The target is a GIY-YIG domain-containing protein from the Parcubacteria group.

Target sequence: MHYVYVLKSKKNDSLYIGITTNIIRRIEEHNTGDNISTKRYMPWVCVYFEGYFSKEDALKRETNLKVFGKAYGQLKGRIKNSLLMLKR

Starting nanobody, numbered sequentially along the chain: QVQLVESGGSLVQPGGSLRLSCAASGRTISDLIMGWFRQAPGKEREFVAAILPSRGIANYADSAKGRFTLSRDNTKNTVYLQMNSLKPDDTAVYYCAAEFDGIVNGYGFNPEYWGQGTQVTVSS

Structure prediction before any mutation:
């Protein structure tokens, strides 16, 4: 199973989009300073993920979310409550 | 802090092919979303293609699909745009562009770093 996931920083509300086969381990890596891009804004909380059996489908989805604003905007609209509840 | 240098722009005949290169320095391209934009005289800069460091399939503008191929070589810290079946409408200055991968600070590919551009001319 290949996951495309979205993290939200509790430090500065930034969003991070990544791909992994092991969500639990990957979130722990982000929250233990093992990733240079996310180390500075720890801690991170997963607010969304989606699974694909095909690696190619997961990669296409990751690209669409990062490159095309329509896919990203639609996703943010779908998880608006998840994003807002973490601001408490 | 990321510097991008394009090369390979040239004059070519319609139907011809051309390969553009973009060498990055200051950061490994394994940390970057890399891509290309182009700007024809009197027009706004437009997206051509982008590729993620996760080795995903490159994404192309409709005008580039089927004719252009974007690839990356991490050992040379370089991306390439192979352009085939060139048309006069492809005449433009082509810009290499980049942003850091992962943290999203806008909608879509929103490059922070830009090259100086390389001229592609397709004469008919």
């Amino acid at each position: 199973m290949h996951y495309v996931y979205v993290l939200k920083s509790k430090k500065n509300d930034s969003l991070y989009i990544g791909i992994t086969t092991n969500i639990i381990r990957r979130i722990e890596e982000h929250n233990t300073g093992d990733n240079i891009s996310t180390k500075r804004y720890m801690p991170w909380v997963c607010v969304y993920f989606e699974g694909y059996f095909s690696k190619e489908d997961a990669l296409k989805r990751e690209t669409n979310l990062k490159v095309f604003g329509k896919a990203y905007g639609q996703l943010k609209g779908r998880i608006k409550n998840s994003l807002l509840m973490l601001k408490r | 802090q990321v510097q991008l240098v394009e090369s390979g722009g040239s004059l070519v005949q319609p139907g011809g092919s051309l390969r553009l290169s973009c060498a990055a320095s200051g950061r490994t391209i394994s940390d970057l979303i890399m891509g290309w934009f182009r700007q024809a005289p009197g027009k706004e800069r437009e997206f051509v293609a982008a590729i993620l460091p996760s080795r995903g399939i490159a994404n192309y503008a409709d005008s580039a699909k089927g004719r252009f191929t974007l690839s990356r070589d991490n050992t040379k810290n370089t991306v390439y745009l192979q352009m085939n079946s060139l048309k006069p409408d492809d005449t433009a200055v082509y810009y290499c562009a980049a942003e850091f991968d992962g943290i999203v600070n806008g909608y879509g590919f929103n490059p922070e770093y830009w090259g100086q551009g390389t001229q592609v001319t397709v004469s008919s």

All structures and outcomes here come from a model's predictions, and none from experiment.

## Variant 1: R55S

In the binder's CDR2, R55 only grazes target L59. What does R55S do?

Predicted affinity rises. S55 settles against target L59, and binder V104 gains a contact with target L15. A small side chain probably fits beside this helix more easily than a long, charged one. This variant becomes the template, the design on which later mutations are made and judged until another improves on it.

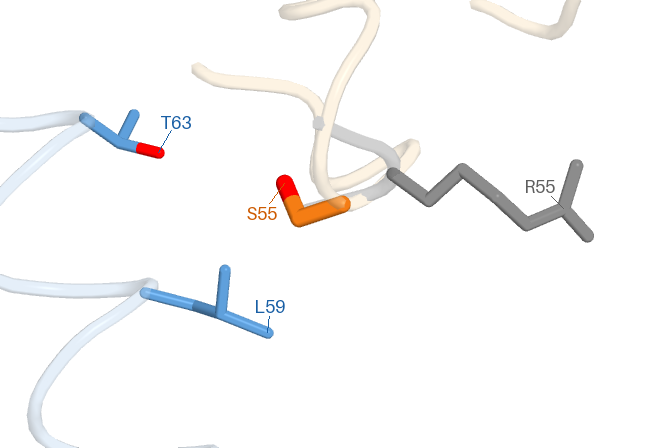
R55S beside target L59 and T63, with the old side chain in gray, the new one in orange and target residues in blue. Only one of the repeated predictions is pictured each time, with dashes for its possible hydrogen bonds; the text follows the consensus of the predictions, so the two can differ.

## Variant 2: L52I+F109V

Binder L52, in CDR2, rests on target E62 and T63. F109, in CDR3, lies against target V67 and makes backbone hydrogen bonds with K66 and V67. How does L52I+F109V fare?

It is predicted to impair binding severely, and the model finds no reliable way to dock it. Both new side chains branch next to the backbone, which could disturb the fit, but this pair alone cannot show which matters.

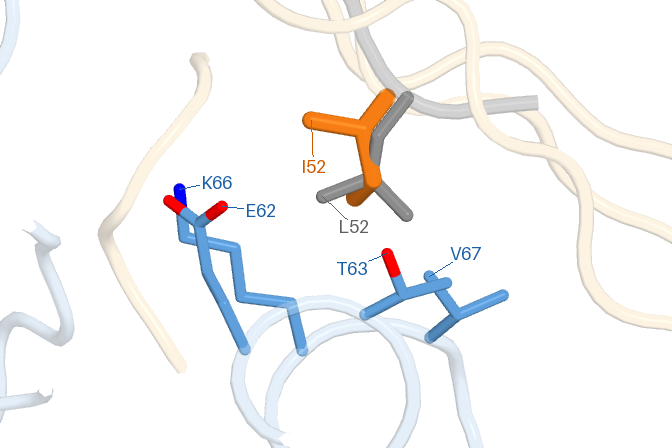
L52I with target E62, T63, K66 and V67.

## Variant 3: S54N+Y107F

S54 in CDR2 hydrogen-bonds to target E62, while Y107 in CDR3 leans on target Y72. What follows from S54N+Y107F?

Predicted affinity falls sharply. N54 has no lasting contact, whereas F107 still meets target Y72 and adds G73, and binder I57 reaches target L59 and T63. The lost hydrogen bond is a plausible cause, though the missing tyrosine hydroxyl may also count.

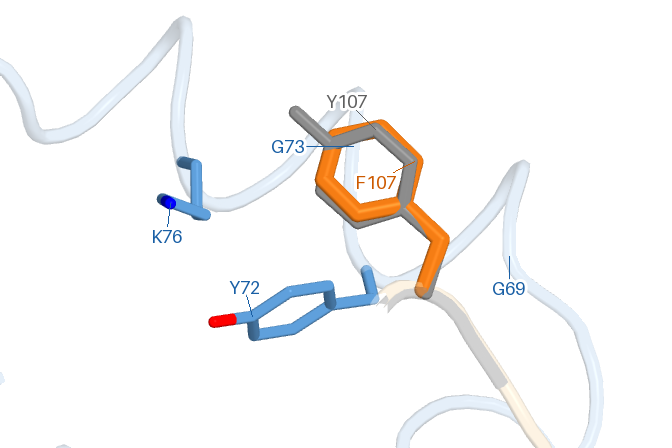
Y107F with target G69, Y72, G73 and K76.

## Variant 4: Y107W+G108E

Next to Y107 and its contact with target Y72, binder G108 skims the target from K66 to G69. What is the effect of Y107W+G108E?

The variant is much less likely to bind, by the model, and its placement is uncertain. A larger ring and a new charged side chain may crowd this part of CDR3. Losing glycine also restricts the shapes the backbone can take.

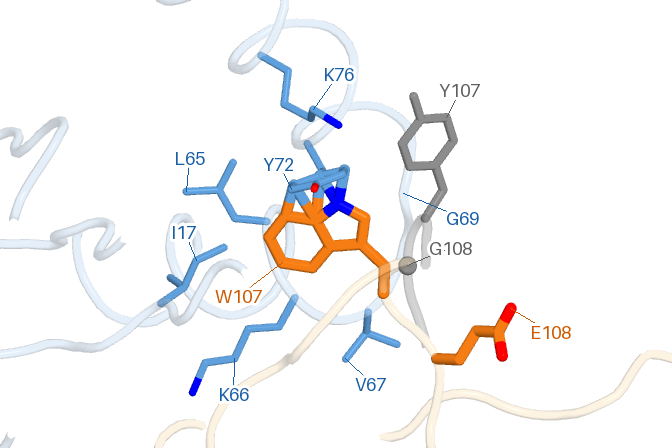
Y107W+G108E near target K66, V67, G69 and Y72.

## Variant 5: S55G+G102Y

Binder S55 sits against target L59, and G102 in CDR3 forms a backbone hydrogen bond with I17 on a target strand. What happens with S55G+G102Y?

The pair is expected to reduce affinity greatly, and no dependable complex emerges. Tyrosine may be too bulky where the backbones approach so closely, or a glycine at 55 may loosen CDR2.

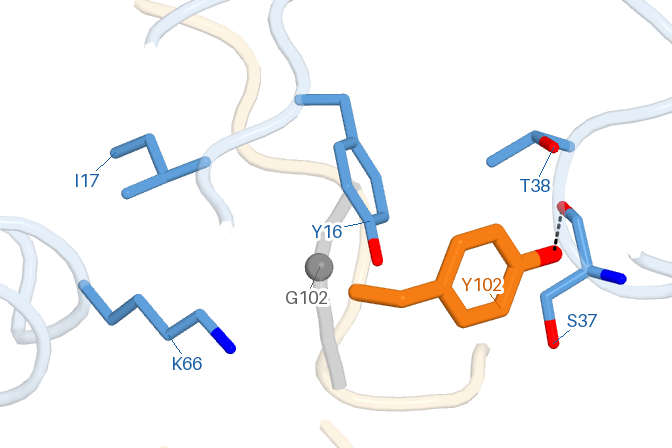
G102Y among target Y16, I17, S37, T38 and K66.

## Variant 6: F109V

Binder F109 covers target V67 and hydrogen-bonds through its backbone to K66 and V67. What does F109V do by itself?

Predicted affinity drops steeply, with no trustworthy binding mode. Valine has the same backbone groups, so the ring seems to matter, perhaps by holding CDR3 in position. This mutation is enough to account for variant 2, leaving the effect of L52I open.

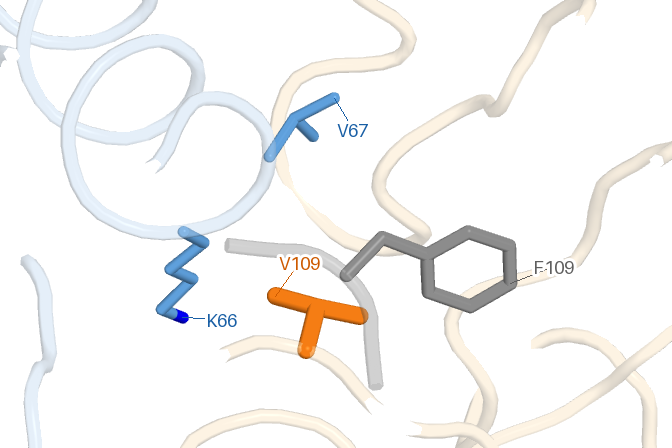
F109V with target K66 and V67, the variant laid onto the earlier design's pose.

## Variant 7: L52W+Y107K

Binder L52 contacts target E62 and T63, and Y107 contacts target Y72. How does the model judge L52W+Y107K?

It is predicted to impair binding badly. W52 lies across target T63, K66 and V67, while K107 finds no stable partner. Some contacts appear elsewhere, but binder I33, F47 and N59 lose theirs with target K66, V67 and T63, respectively. Tryptophan may push its neighbors off the helix, and lysine is probably a poor substitute for a ring.

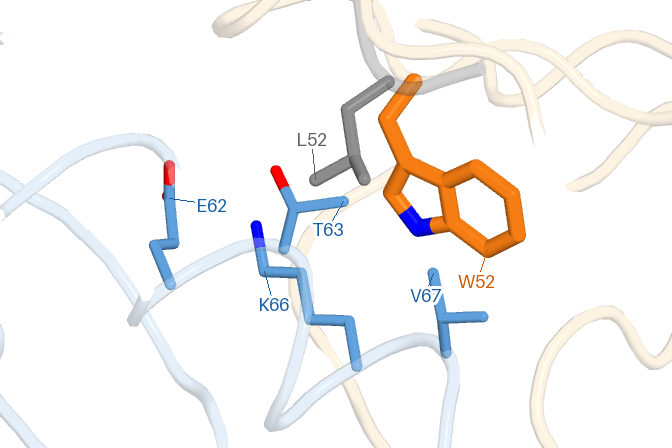
L52W against target E62, T63, K66 and V67.

## Variant 8: V104L+G108K

In CDR3, V104 makes a backbone hydrogen bond with target L15 and nestles among L15, I17 and Y72. Binder G108 brushes target K66 through G69. Where does V104L+G108K lead?

Predicted affinity falls a long way, and the model cannot place the binder with confidence. Leucine may overfill the valine's site, or lysine may be unwelcome so close to target K66. Their effects cannot be separated here.

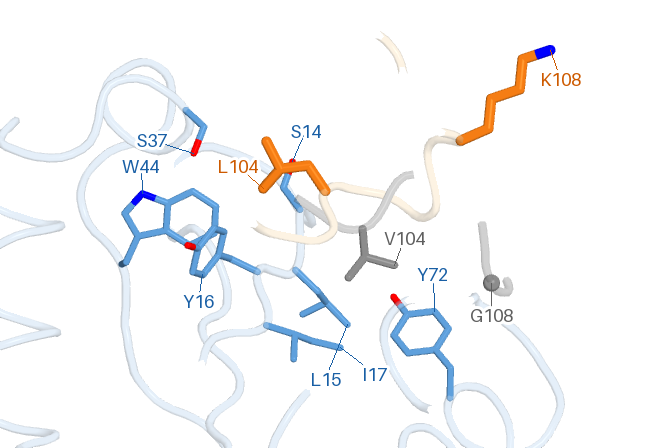
V104L+G108K near target L15, Y16, I17 and Y72.

## Variant 9: L52G

Binder L52 lies along the target helix at E62 and T63. What comes of removing its side chain with L52G?

By the model, this variant is far less likely to bind, and it has no settled position on the target. Glycine presumably leaves a gap against the helix and makes CDR2 more flexible.

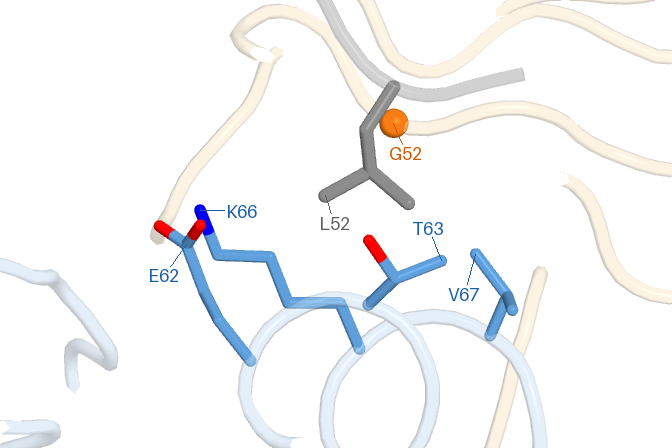
L52G with target E62, T63, K66 and V67.

## Variant 10: M34V+S55R

M34 in CDR1 has no regular contact with the target, and binder S55 touches target L59. What does M34V+S55R bring?

It is expected to reduce affinity markedly, and the docking becomes unreliable. S55R undoes the gain of variant 1, but the starting design docked with that arginine. M34V may therefore contribute, perhaps by disturbing the nanobody's core, where this position usually points.

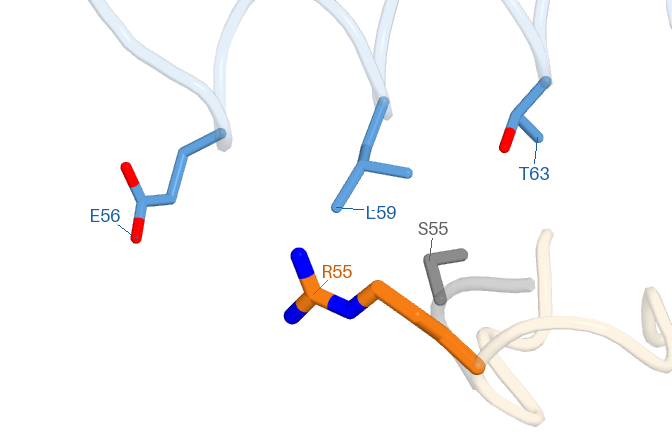
S55R near target E56, L59 and T63.

## Variant 11: L52F

The template's L52 meets target E62 and T63. How does an aromatic side chain, L52F, compare?

Predicted affinity is much lower, and no convincing complex forms. Together with the glycine and tryptophan variants, this suggests that the site wants a medium-sized aliphatic side chain, and that hydrophobicity alone is insufficient.

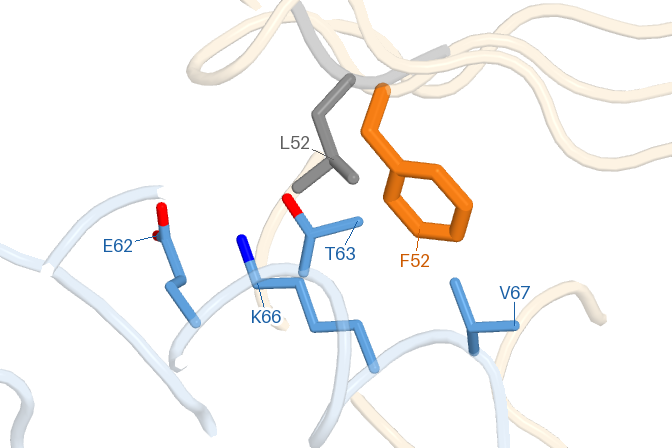
L52F beside target E62, T63, K66 and V67.

## Variant 12: V104S

Binder V104 touches target L15, I17 and Y72, with a backbone hydrogen bond to L15. What changes with V104S?

This single mutation is predicted to impair binding heavily, leaving the binder's position in doubt. Serine is small and polar, so it probably covers this nonpolar patch poorly. It also favors an extended backbone less than valine does.

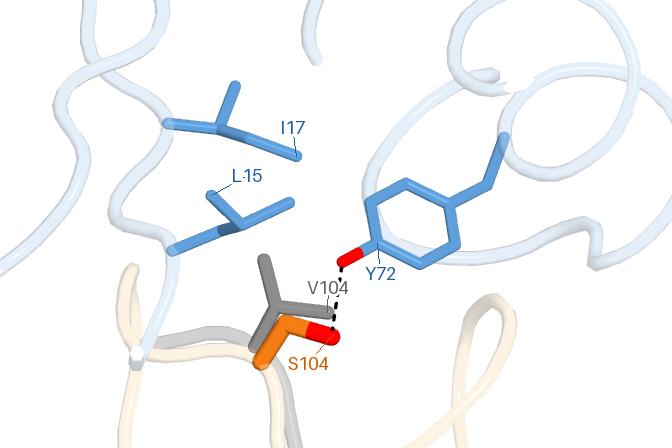
V104S with target L15, I17 and Y72.

## Variant 13: R27M+I33K

In CDR1, R27 makes only glancing contact with target I36, while I33 presses on target K66. What is the result of R27M+I33K?

The variant is considerably less likely to bind, by the model, which offers no reliable complex. Putting a lysine beside target K66 could cause repulsion and spoil a nonpolar contact, although R27M cannot be ruled out.

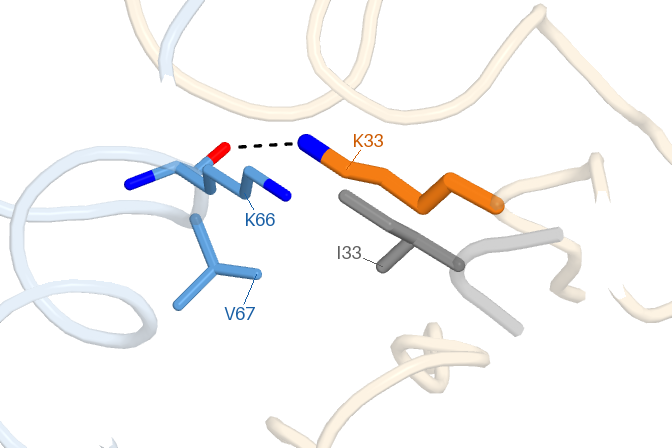
I33K next to target K66 and V67.

## Variant 14: L52I+N59G

Binder L52 rests on target E62 and T63, and binder N59, also in CDR2, rests on target T63 and F68. How does L52I+N59G turn out?

It is expected to enhance affinity and becomes the template. I52 contacts target T63 and K66, G59 has only faint contacts, and binder I57 now lies against target L59 and T63. CDR2 may be seating itself differently on the helix, though the I57 contacts also appeared in variant 3 and cannot be the whole explanation. Neither mutation can take the credit alone.

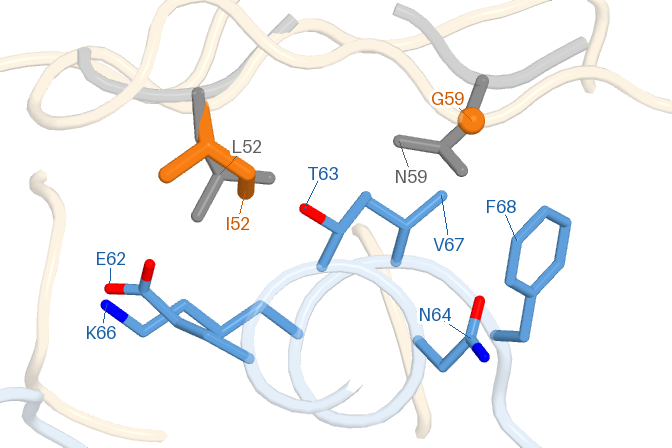
L52I+N59G along target E62, T63, K66, V67 and F68.

## Variant 15: P53V+I103Y

P53 in CDR2 makes no consistent target contact, and I103 in CDR3 touches target Y16 and W44. What does P53V+I103Y do?

Predicted affinity rises, making this the new template. Y103 spreads over target S14, Y16, S37, T38, Y41 and W44 and hydrogen-bonds to the backbone of S37. V53 stays off the target. Binder I52 gains target E62, while binder F47 and S55 lose target F68 and L59. Tyrosine seems suited to this aromatic patch, but replacing proline could also reshape CDR2.

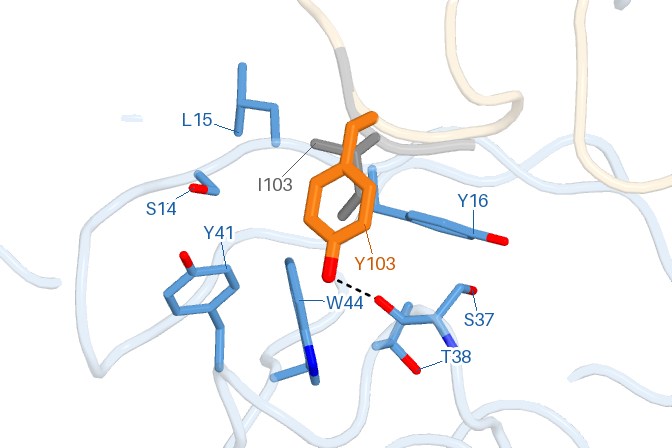
I103Y among target S14, Y16, S37, T38, Y41 and W44.

## Variant 16: Y103I

Binder Y103 spans the target patch around Y16, Y41 and W44 and hydrogen-bonds to S37. What happens when Y103I restores isoleucine while V53 stays?

Predicted affinity is about the same, so the template keeps Y103. I103 touches only target Y41 and W44, and binder I52 loses target E62. Tyrosine's extra contacts apparently add little. That points to P53V as a source of the previous gain, for reasons the contacts do not show.

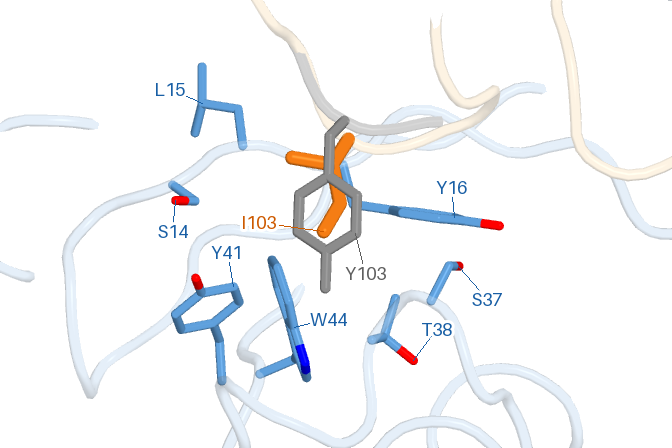
Y103I among target S14, Y16, S37, T38, Y41 and W44.

## Variant 17: G102D+V104L

Binder G102 and V104 make backbone hydrogen bonds with target I17 and L15, respectively, and V104 also fits against L15, I17 and Y72. How does G102D+V104L fare?

It is predicted to impair binding greatly. The binder shifts and both hydrogen bonds disappear: D102 has no stable contact, and L104 moves to target Y41. Binder I33 also leaves target K66. One or both larger side chains probably keep CDR3 from lining up with the strand.

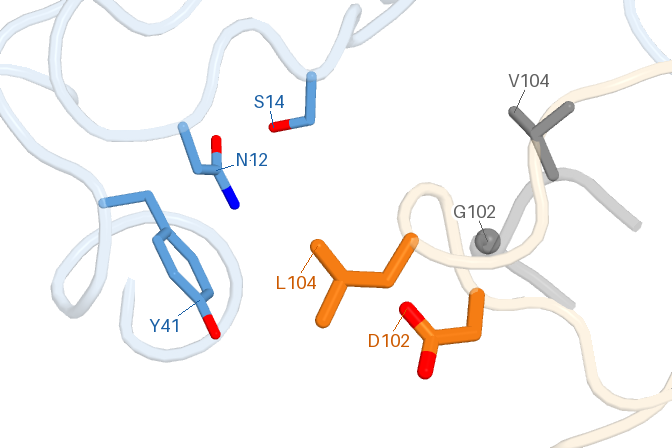
G102D+V104L near target N12, S14 and Y41, with the old binder laid onto the new pose.

## Variant 18: Y103N+V104I

Binder Y103 covers the target's aromatic patch, and V104 pairs with target L15 while touching I17 and Y72. What is the effect of Y103N+V104I?

Predicted affinity falls. N103 only skims target S14 and L15, and I104 moves to target N12 and S14. Despite new contacts elsewhere, the backbone bonds from binder 102 and 104 are gone. Asparagine may be too small and polar for the patch, or isoleucine too large for the valine's site.

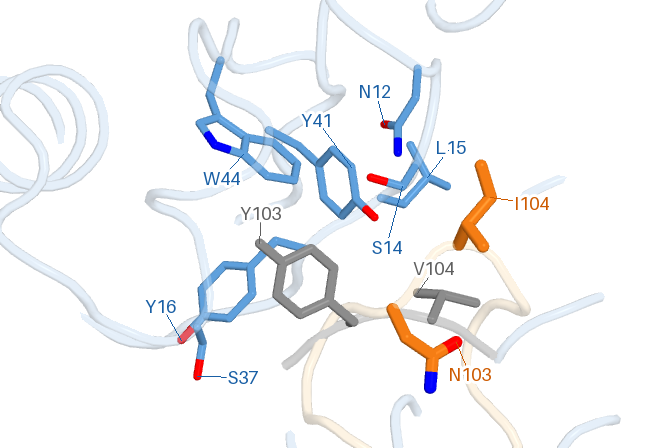
Y103N+V104I near target N12, S14, L15, Y41 and W44.

## Variant 19: S55N+F109N

Binder S55 now only brushes target L59 and E62, while F109 makes backbone hydrogen bonds with target K66 and V67. What follows from S55N+F109N?

The pair is expected to reduce affinity sharply. N55 and N109 make only slight contact with target T63 and Y72, respectively. The backbone bonds at 109 vanish, and binder Y107 loses target Y72. As with F109V, removing the ring may unsettle CDR3, though S55N could contribute.

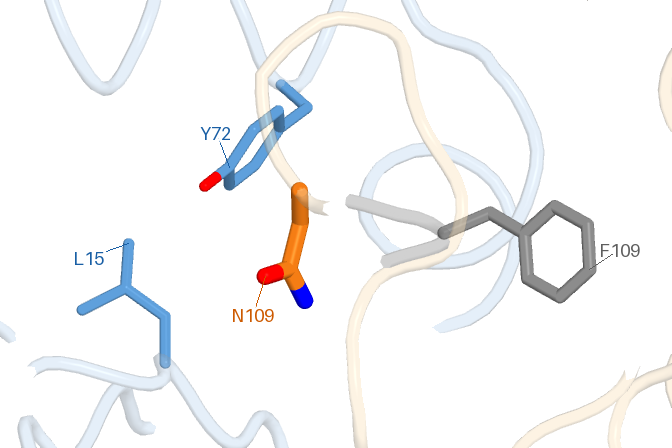
F109N near target L15 and Y72, with the old binder laid onto the new pose.

## What the target wants

The best design is variant 15, which carries L52I+P53V+R55S+N59G+I103Y. Its interface is modelled with confidence, and its predicted affinity is far above that of the starting nanobody.

Its sequence: QVQLVESGGSLVQPGGSLRLSCAASGRTISDLIMGWFRQAPGKEREFVAAIIVSSGIAGYADSAKGRFTLSRDNTKNTVYLQMNSLKPDDTAVYYCAAEFDGYVNGYGFNPEYWGQGTQVTVSS

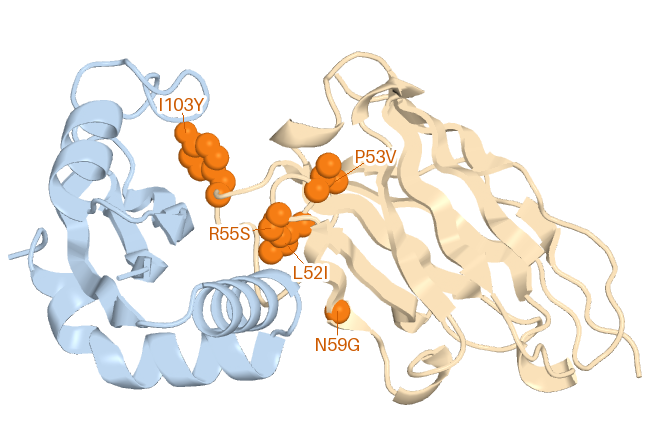
The final complex, with the target in pale blue, the binder in pale orange and side chains that differ from the start as orange spheres.

The predictions favor a CDR3 that pairs its backbone with target L15 and I17, using glycine at binder 102 and valine at 104. Position 103 takes either tyrosine or isoleucine against target Y41 and W44. Binder Y107 lies on target G69, Y72 and G73, and F109 bonds through its backbone to target K66 and V67.

Along the target helix from L59 to V67, they favor nonpolar contacts from binder I33, F47, A50, I57 and a leucine or isoleucine at 52. Binder D101 forms a salt bridge with target K66, though it also sits near the like-charged E62. Serine is preferred to arginine at binder 55, G59 does well alongside I52, and V53 appears to help indirectly.

The clearest mutations to avoid, each predicted to impair binding on its own, are L52G, L52F, V104S and F109V. Larger or charged residues at binder 102 and 108, larger ones at 104, lysine at 33 and replacements for S54 or Y107 also look unfavorable, although they appear only in pairs.